# Interface mutations in a minibinder against a YolD-like protein

A tyrosine on a helix of the YolD-like protein from Streptobacillus marks the site studied here, alongside leucines, isoleucines, asparagines and acidic side chains. All structures and binding effects described below are model predictions, not experimental findings.

Target sequence: MDRAKQFMPYSPLKGFYELIHEKEIIPQERMELSEEKYDELNCKINNIKKGDVLKIKWYKEKGYIETLGKVSNIDLETGFIVIIKEKINIEDIVEIEV

Starting binder, 91 residues: PSLAELKRMQKDLRRMVSETKFVIGVVENNIQNNKAELEEVEEAGDDPELAERIKKTIPGLKKKLKEKKAELITLKAELKIVSEMIDAREQ

The two are predicted to dock like this:
């Protein structure tokens, strides 16, 4: 398994008191997308061009965020899109609004 | 691993399989787009530097595709193993 595994697996006793005191937020679970949604995203990603203004919903660290901005780079060989200063791996994307 | 851990692993593996299939589709589509563009640029004959850039891009995409297809095979095998372990524990 080549993907980096985050510390997402829940451990009820590990760091329990630190989490209660500092953070009360459990990482959001990743969405399951339909085949139809993946086909839609594939089409949209392959039509994105540098300079396009779009909004991308994607998983960043502990949950989904939306990033709105101008596309500054696209590298499908490496598998990412850059919007402003966010480097977004395509496998983390769940929605694109053009 | 506990049954709960196995079920979490299974859910993660299912997602990774779906995501890897998605990346494969994106790269396949991109390869076809680059091949079509190359054909048009070569037919026009007025931008040999662009044609050369496209030619150099396609092998990298094909390498990525091969790597992702191998990853998909591994993930599917791991998913099968975890699913069989869950089935054995539930009945």
């Amino acid at each position: 398994m080549d993907r980096a595994k985050q510390f997402m697996p829940y451990s009820p006793l590990k760091g329990f008191y630190e989490l209660i005191h500092e953070k009360e937020i459990i990482p959001q679970e990743r969405m399951e997308l339909s085949e139809e949604k993946y086909d839609e995203l594939n089409c949209k990603i392959n039509n994105i061009k540098k300079g396009d203004v779009l909004k991308i919903k994607w998983y960043k660290e502990k949950g989904y965020i939306e990033t709105l901005g101008k596309v500054s780079n696209i590298d499908l060989e490496t598998g990412f899109i850059v919007i402003i200063k966010e480097k977004i791996n395509i496998e983390d994307i769940v929605e694109i609004e053009v | 691993p506990s049954l709960a851990e196995l079920k979490r692993m299974q859910k993660d593996l299912r997602r990774m399989v779906s995501e890897t299939k998605f990346v494969i589709g994106v790269v396949e589509n991109n390869i076809q787009n680059n091949k079509a563009e190359l054909e048009e640029v070569e037919e026009a004959g007025d931008d040999p530097e662009l044609a050369e850039r496209i030619k150099k891009t396609i092998p990298g995409l094909k390498k990525k595709l091969k790597e992702k297809k191998a990853e998909l095979i591994t993930l599917k095998a791991e998913l099968k193993i975890v699913s069989e372990m869950i089935d054995a524990r539930e009945q």

The binder's first helix lays Phe22, Val23 and Val26 on a target surface that includes Tyr38, Leu41, Ile45 and Ile90, and forms hydrogen bonds with target Asn42 and Asn46. Its second helix meets a target loop at Glu77 and Thr78. Each trial mutates the running best, initially the starting binder, and is compared with it.

## The target loop and the facing helices

Trial 1 makes L61F, where binder Leu61 rests against target Glu77. Predicted affinity after L61F stands far below that of the running best. The model finds no reliable placement for the variant. A rigid aromatic ring may fit poorly beside the loop, although no contacts are available to confirm this.

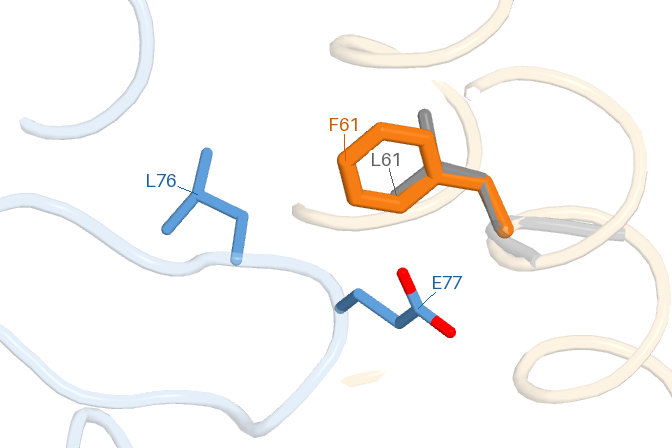
L61F beside target Leu76 and Glu77, with the old side chain in gray, the new one in orange and target residues in blue. Throughout, dashed lines are the polar contacts of just the one model drawn; the description keeps to bonds found in a majority of the models.

Trial 2 makes V27S+G60D. Binder Val27 grazes target Leu76, and binder Gly60 grazes target Glu77. Per the model, the pair probably impairs recognition of the target severely. No dependable complex emerges. Aspartate could repel Glu77, and serine removes nonpolar surface near Leu76, but these effects cannot be separated.

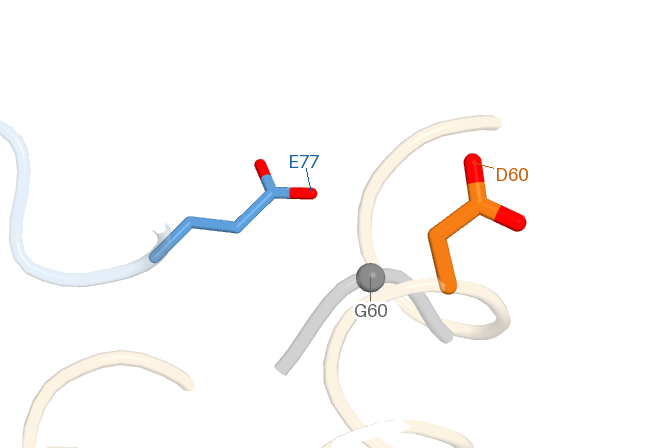
G60D shown with target Glu77.

Trial 3 makes G25E, at a binder glycine whose backbone hydrogen-bonds to target Asn42. Modelled binding deteriorates sharply versus the running best. The binder's position becomes uncertain, possibly because the helices approach too closely here to admit a long, charged side chain.

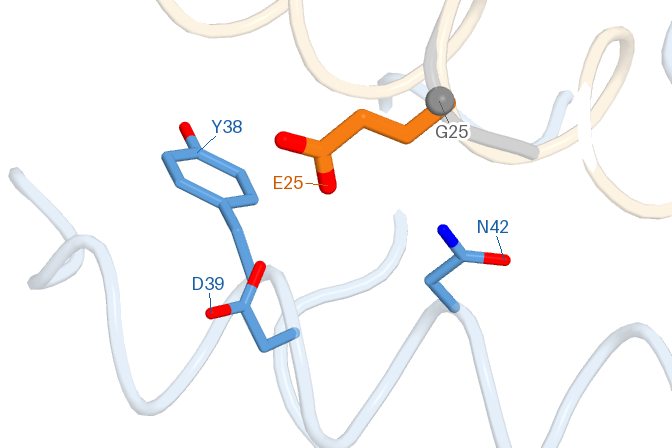
G25E with target Tyr38, Asp39 and Asn42.

## Around target Tyr38 and Glu91

Trial 4 makes E19Q, where binder Glu19 lies just within reach of target Arg30, Tyr38 and Glu91. The mutation is predicted to leave the binder better able to bind the target, and it is carried forward. Gln19 hydrogen-bonds to the Glu91 backbone. Binder Lys68 gains a salt bridge with Glu91, although binder Glu71 also comes near that acid. The amide probably helps by supplying a hydrogen-bond donor and removing a negative charge.

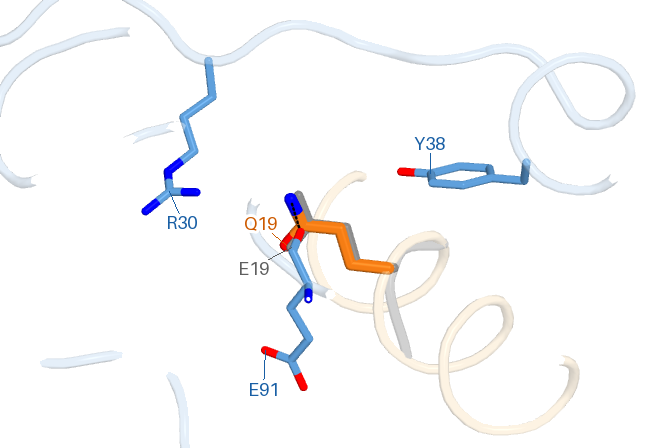
E19Q among target Arg30, Tyr38 and Glu91.

Trial 5 makes P1K+K68I. Binder Pro1 has no lasting target contact, while Lys68 pairs with target Glu91. The variant is expected to be a far poorer binder than the running best. It cannot be placed with confidence. Isoleucine cannot form the salt bridge, which is a plausible cause, but P1K may contribute.

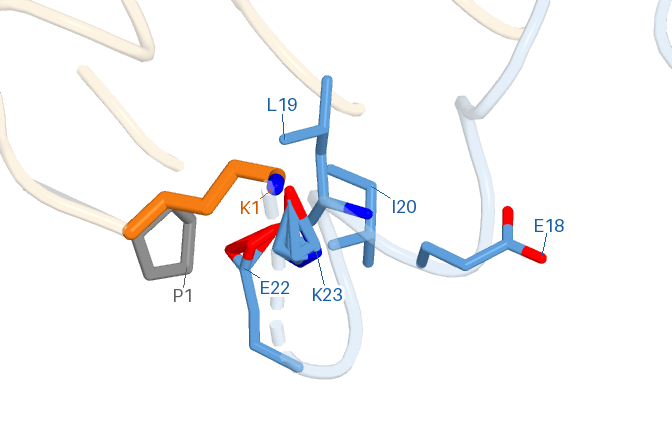
P1K with target Glu18, Leu19, Ile20, Glu22 and Lys23.

Trial 6 makes F22Q+L75I. Binder Phe22 sits against target Tyr38, Leu41, Asn42 and Ile45, whereas binder Leu75 makes no consistent contact. Computed affinity after these mutations falls far below that of the running best. No clear binding arrangement remains. Replacing a ring with a polar amide on this largely hydrophobic patch is the likelier cause, though it is not tested alone.

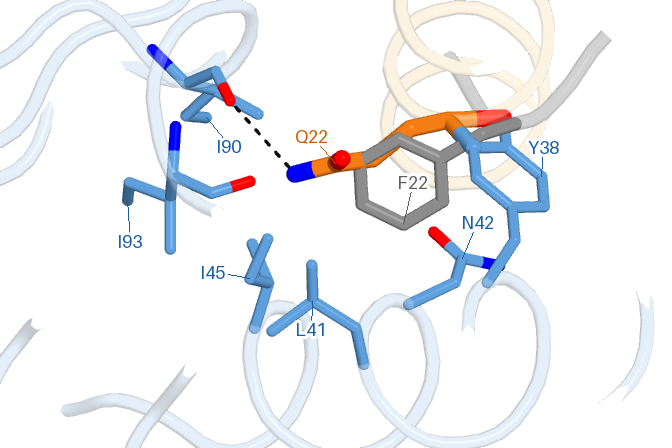
F22Q with target Tyr38, Leu41, Asn42, Ile45, Ile90 and Ile93.

Trial 7 makes V23E+T74M+E78Q. Binder Val23 contacts target Ile90 and Glu91, while binder Thr74 and Glu78 have no regular target partners. Per the model, the combination probably weakens recognition greatly. The binder docks differently, with its Glu23 disengaged and its Gln78 against target Phe16. An acid facing Ile90 and Glu91 may disfavor the original arrangement, but the other mutations could share responsibility.

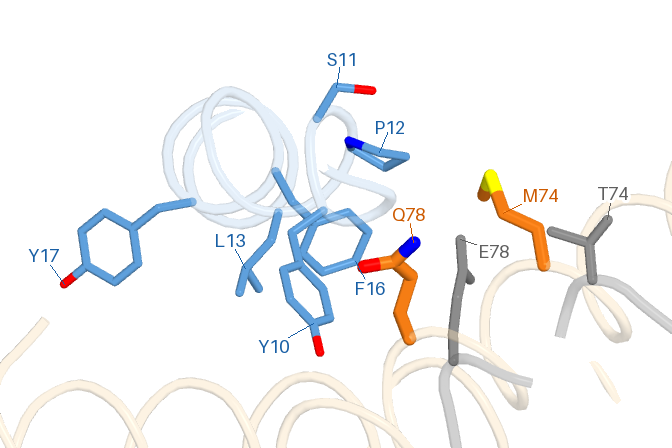
T74M+E78Q with target Tyr10, Pro12, Leu13, Phe16 and Tyr17.

## The loop edge and the hydrophobic patch

Trial 8 makes L61Q. In the running best, binder Leu61 touches both Leu76 and Glu77 of the target. Predicted binding deteriorates steeply. Gln61 retains Glu77 but loses Leu76, and binder Glu71 no longer lies near target Glu91. Together with L61F, this suggests that position 61 needs both hydrophobicity and a leucine-like shape.

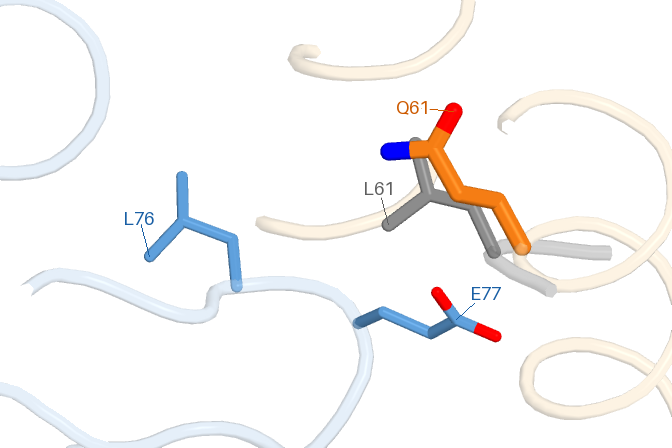
L61Q next to target Leu76 and Glu77.

Trial 9 makes F22Y+N29T. Binder Phe22 covers target Tyr38, Leu41, Asn42 and Ile45, and binder Asn29 hydrogen-bonds to target Asn42 while touching Asn46. The variant is expected to be better able to bind the target, and it becomes the running best. Tyr22 exchanges the Asn42 contact for target Ile90 and hydrogen-bonds to that residue's backbone. Thr29 preserves its predecessor's contacts, while binder Lys64 loses a hydrogen bond to the backbone of target Thr78. The tyrosine hydroxyl may anchor the ring, but neither mutation is isolated.

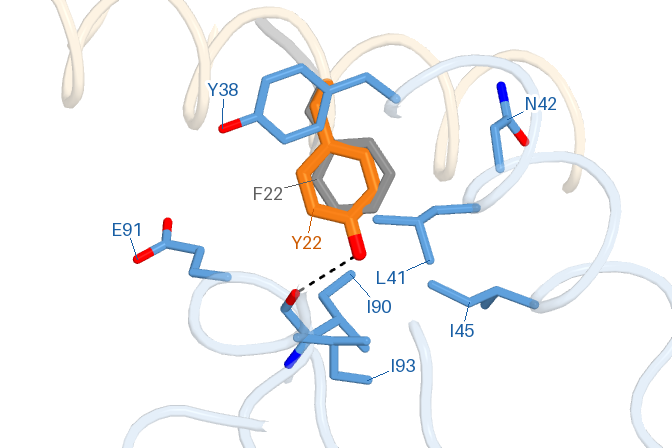
F22Y with target Tyr38, Leu41, Asn42, Ile45 and Ile90.

Trial 10 makes Y22V+L61F. Binder Tyr22 spans the hydrophobic patch and bonds to target Ile90, while Leu61 meets target Leu76 and Glu77. The model rates the variant as likely a much poorer binder than the running best. Its docking is unresolved. Valine lacks the tyrosine's reach and hydroxyl, and L61F is already unfavorable alone in trial 1, so both may contribute.

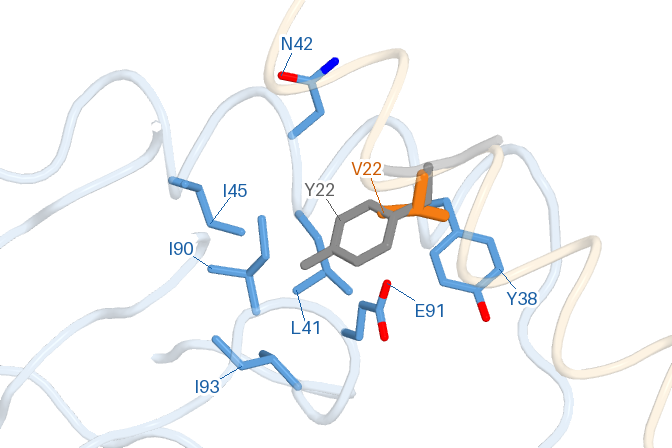
Y22V facing target Tyr38, Leu41, Ile45 and Ile90.

Trial 11 makes Y22E+N33R+L61A, replacing the same patch and loop contacts along with binder Asn33, which brushes target Asn46. Predicted affinity stands far below that of the running best. No trustworthy placement results. Glutamate would put charge on nonpolar surface and alanine would cover less of the loop, while the arginine's part is unknown.

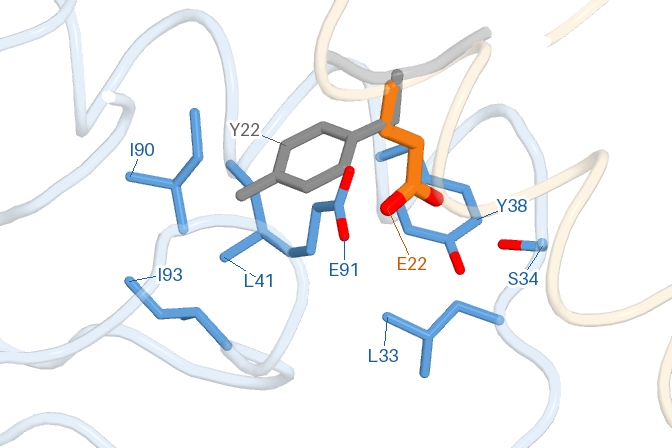
Y22E with target Tyr38, Leu41, Ile90, Glu91 and Ile93.

## The target's asparagines and neighboring loop

Trial 12 makes N33I+L61M+K68L. Binder Asn33 skims target Asn46, Leu61 lies on the target loop, and Lys68 pairs with target Glu91. Per the model, these mutations probably impair recognition severely. The binder shifts: Ile33 presses on Asn46, Met61 keeps only target Glu77, and Leu68 has no stable partner. Binder Asn30 loses its backbone hydrogen bond to Asn46. These losses appear to outweigh any relief from binder Glu71 moving away from Glu91.

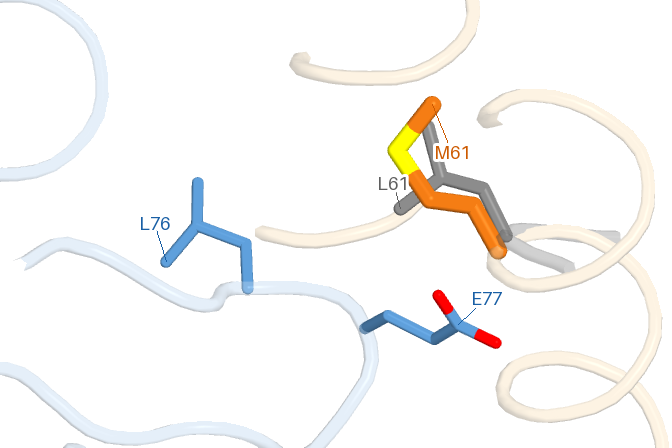
L61M beside target Leu76 and Glu77.

Trial 13 makes N33L alone, altering that marginal contact with target Asn46. Computed binding deteriorates greatly versus the running best. Leu33 reaches target Leu76 and the binder shifts, losing the Val26 contact with target Ile45 and the Asn30 backbone bond to Asn46. A new hydrophobic contact at the rim may draw the helix away from its central interactions.

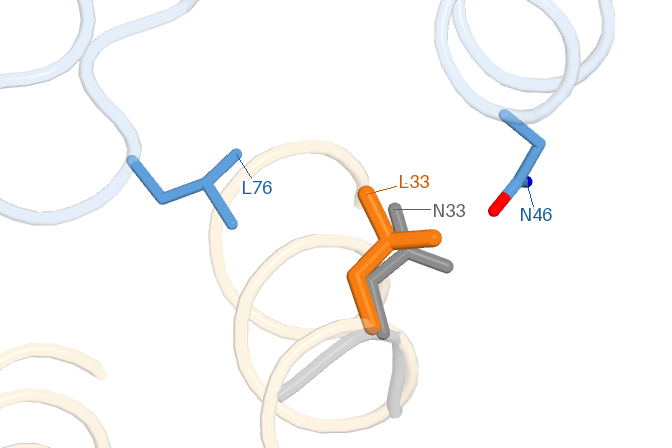
N33L with target Asn46 and Leu76.

Trial 14 makes V27R+K68I. Binder Val27 lightly contacts target Leu76, and Lys68 forms the salt bridge with target Glu91. The pair is predicted to leave the binder much less able to bind the target. The model settles on no convincing complex. The salt bridge is again impossible, and arginine may crowd the loop, so either mutation could be responsible.

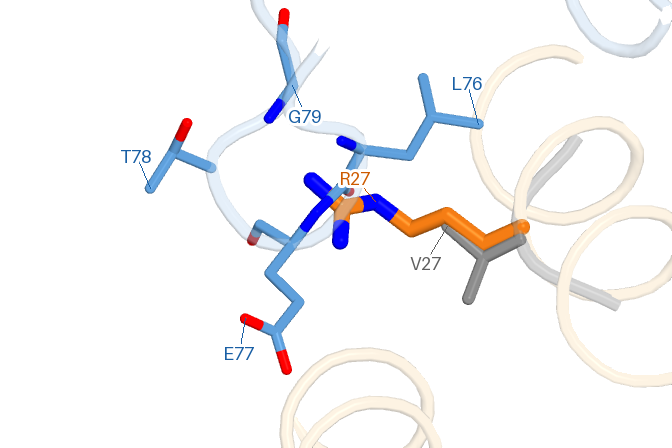
V27R with target Leu76, Glu77, Thr78 and Gly79.

Trial 15 makes T57H, at a binder threonine with no persistent target contact. The prediction is for a far poorer binder than the running best. His57 only grazes target Glu77, and the contacts do not explain so large a loss.

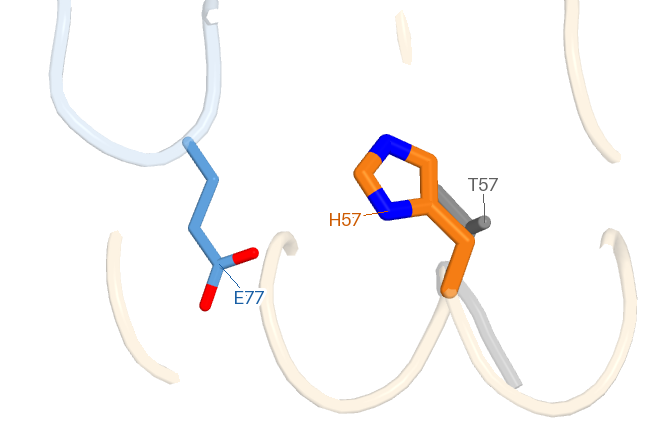
T57H shown with target Glu77.

Trial 16 makes T29N+N33E. Binder Thr29 hydrogen-bonds to target Asn42 and leans on Asn46, which binder Asn33 just reaches. Modelled affinity lies far below that of the running best. Asn29 keeps the Asn42 bond but not the Asn46 contact, Glu33 remains marginal, and binder Asn30 loses its backbone bond to Asn46. Binder Lys64 regains its bond to target Thr78, and binder Glu71 leaves target Glu91, but these changes apparently do not offset a looser hold on Asn46.

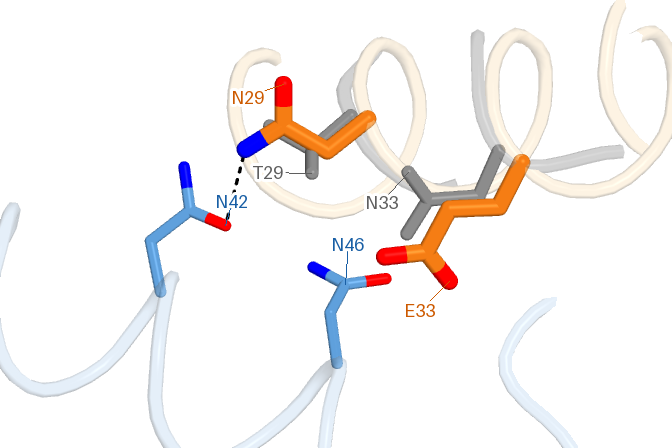
T29N+N33E with target Asn42 and Asn46.

Trial 17 makes R8Q+K64F+K66A. Binder Lys64 rests on target Glu77, while binder Arg8 and Lys66 lack sustained target contacts. Per the model, the combination probably enhances recognition, and all three mutations are retained. Phe64 extends across target Glu77, Thr78 and Gly79, binder Thr57 now meets Glu77, and binder Glu71 no longer approaches target Glu91. Gln8 and Ala66 stay off the interface. Broader coverage of the loop by the flat ring is a plausible reason, though K64F is not tested alone.

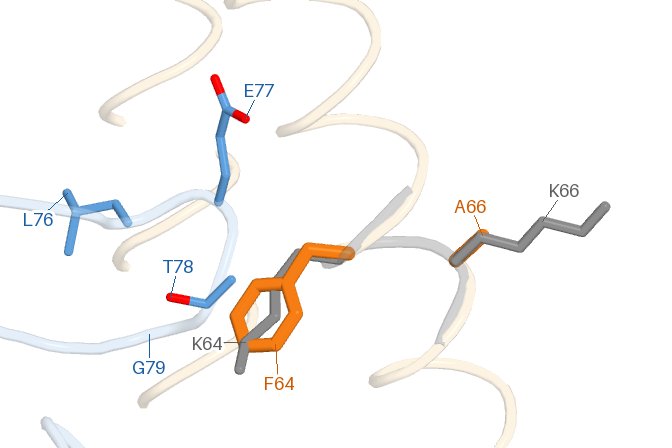
K64F+K66A with target Leu76, Glu77, Thr78 and Gly79.

## The whole interface

The best design overall comes from trial 17. It carries R8Q+E19Q+F22Y+N29T+K64F+K66A and is predicted to bind far better than the starting binder, through a confidently modelled interface.

Final binder: PSLAELKQMQKDLRRMVSQTKYVIGVVETNIQNNKAELEEVEEAGDDPELAERIKKTIPGLKKFLAEKKAELITLKAELKIVSEMIDAREQ

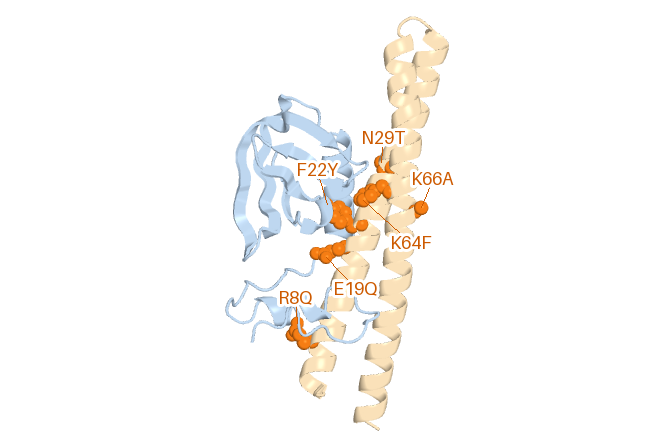
The final complex, with the target in pale blue, the binder in pale orange and side chains that differ from the start as orange spheres.

On the binder's first helix, the predictions favor an aromatic residue at position 22 over target Tyr38, Leu41 and Ile45, with tyrosine also bonding to the Ile90 backbone. Binder Val23 and Val26 extend this nonpolar face, and Gly25 suits the close approach to target Asn42. Polar binder residues Thr29 and Asn30 engage the target's asparagines. Near target Glu91, the predictions favor neutral glutamine over glutamate at binder position 19, the only gain traced to a single mutation, although its hydrogen bond gives way to simple packing in the final model.

On the second helix, the favored design places Leu61 and Phe64 against the target loop and keeps Lys68 as a positive partner for target Glu91.

Single mutations argue against glutamate at binder position 25, leucine at 33, histidine at 57, and phenylalanine or glutamine at 61. Combined mutations suggest, less directly, avoiding nonaromatic residues at 22, acids at 23 or 60, serine or arginine at 27, and loss of the charge at 68. Overall, the predictions favor added contacts that leave the hydrophobic center and the hydrogen bonds to target Asn46 in place.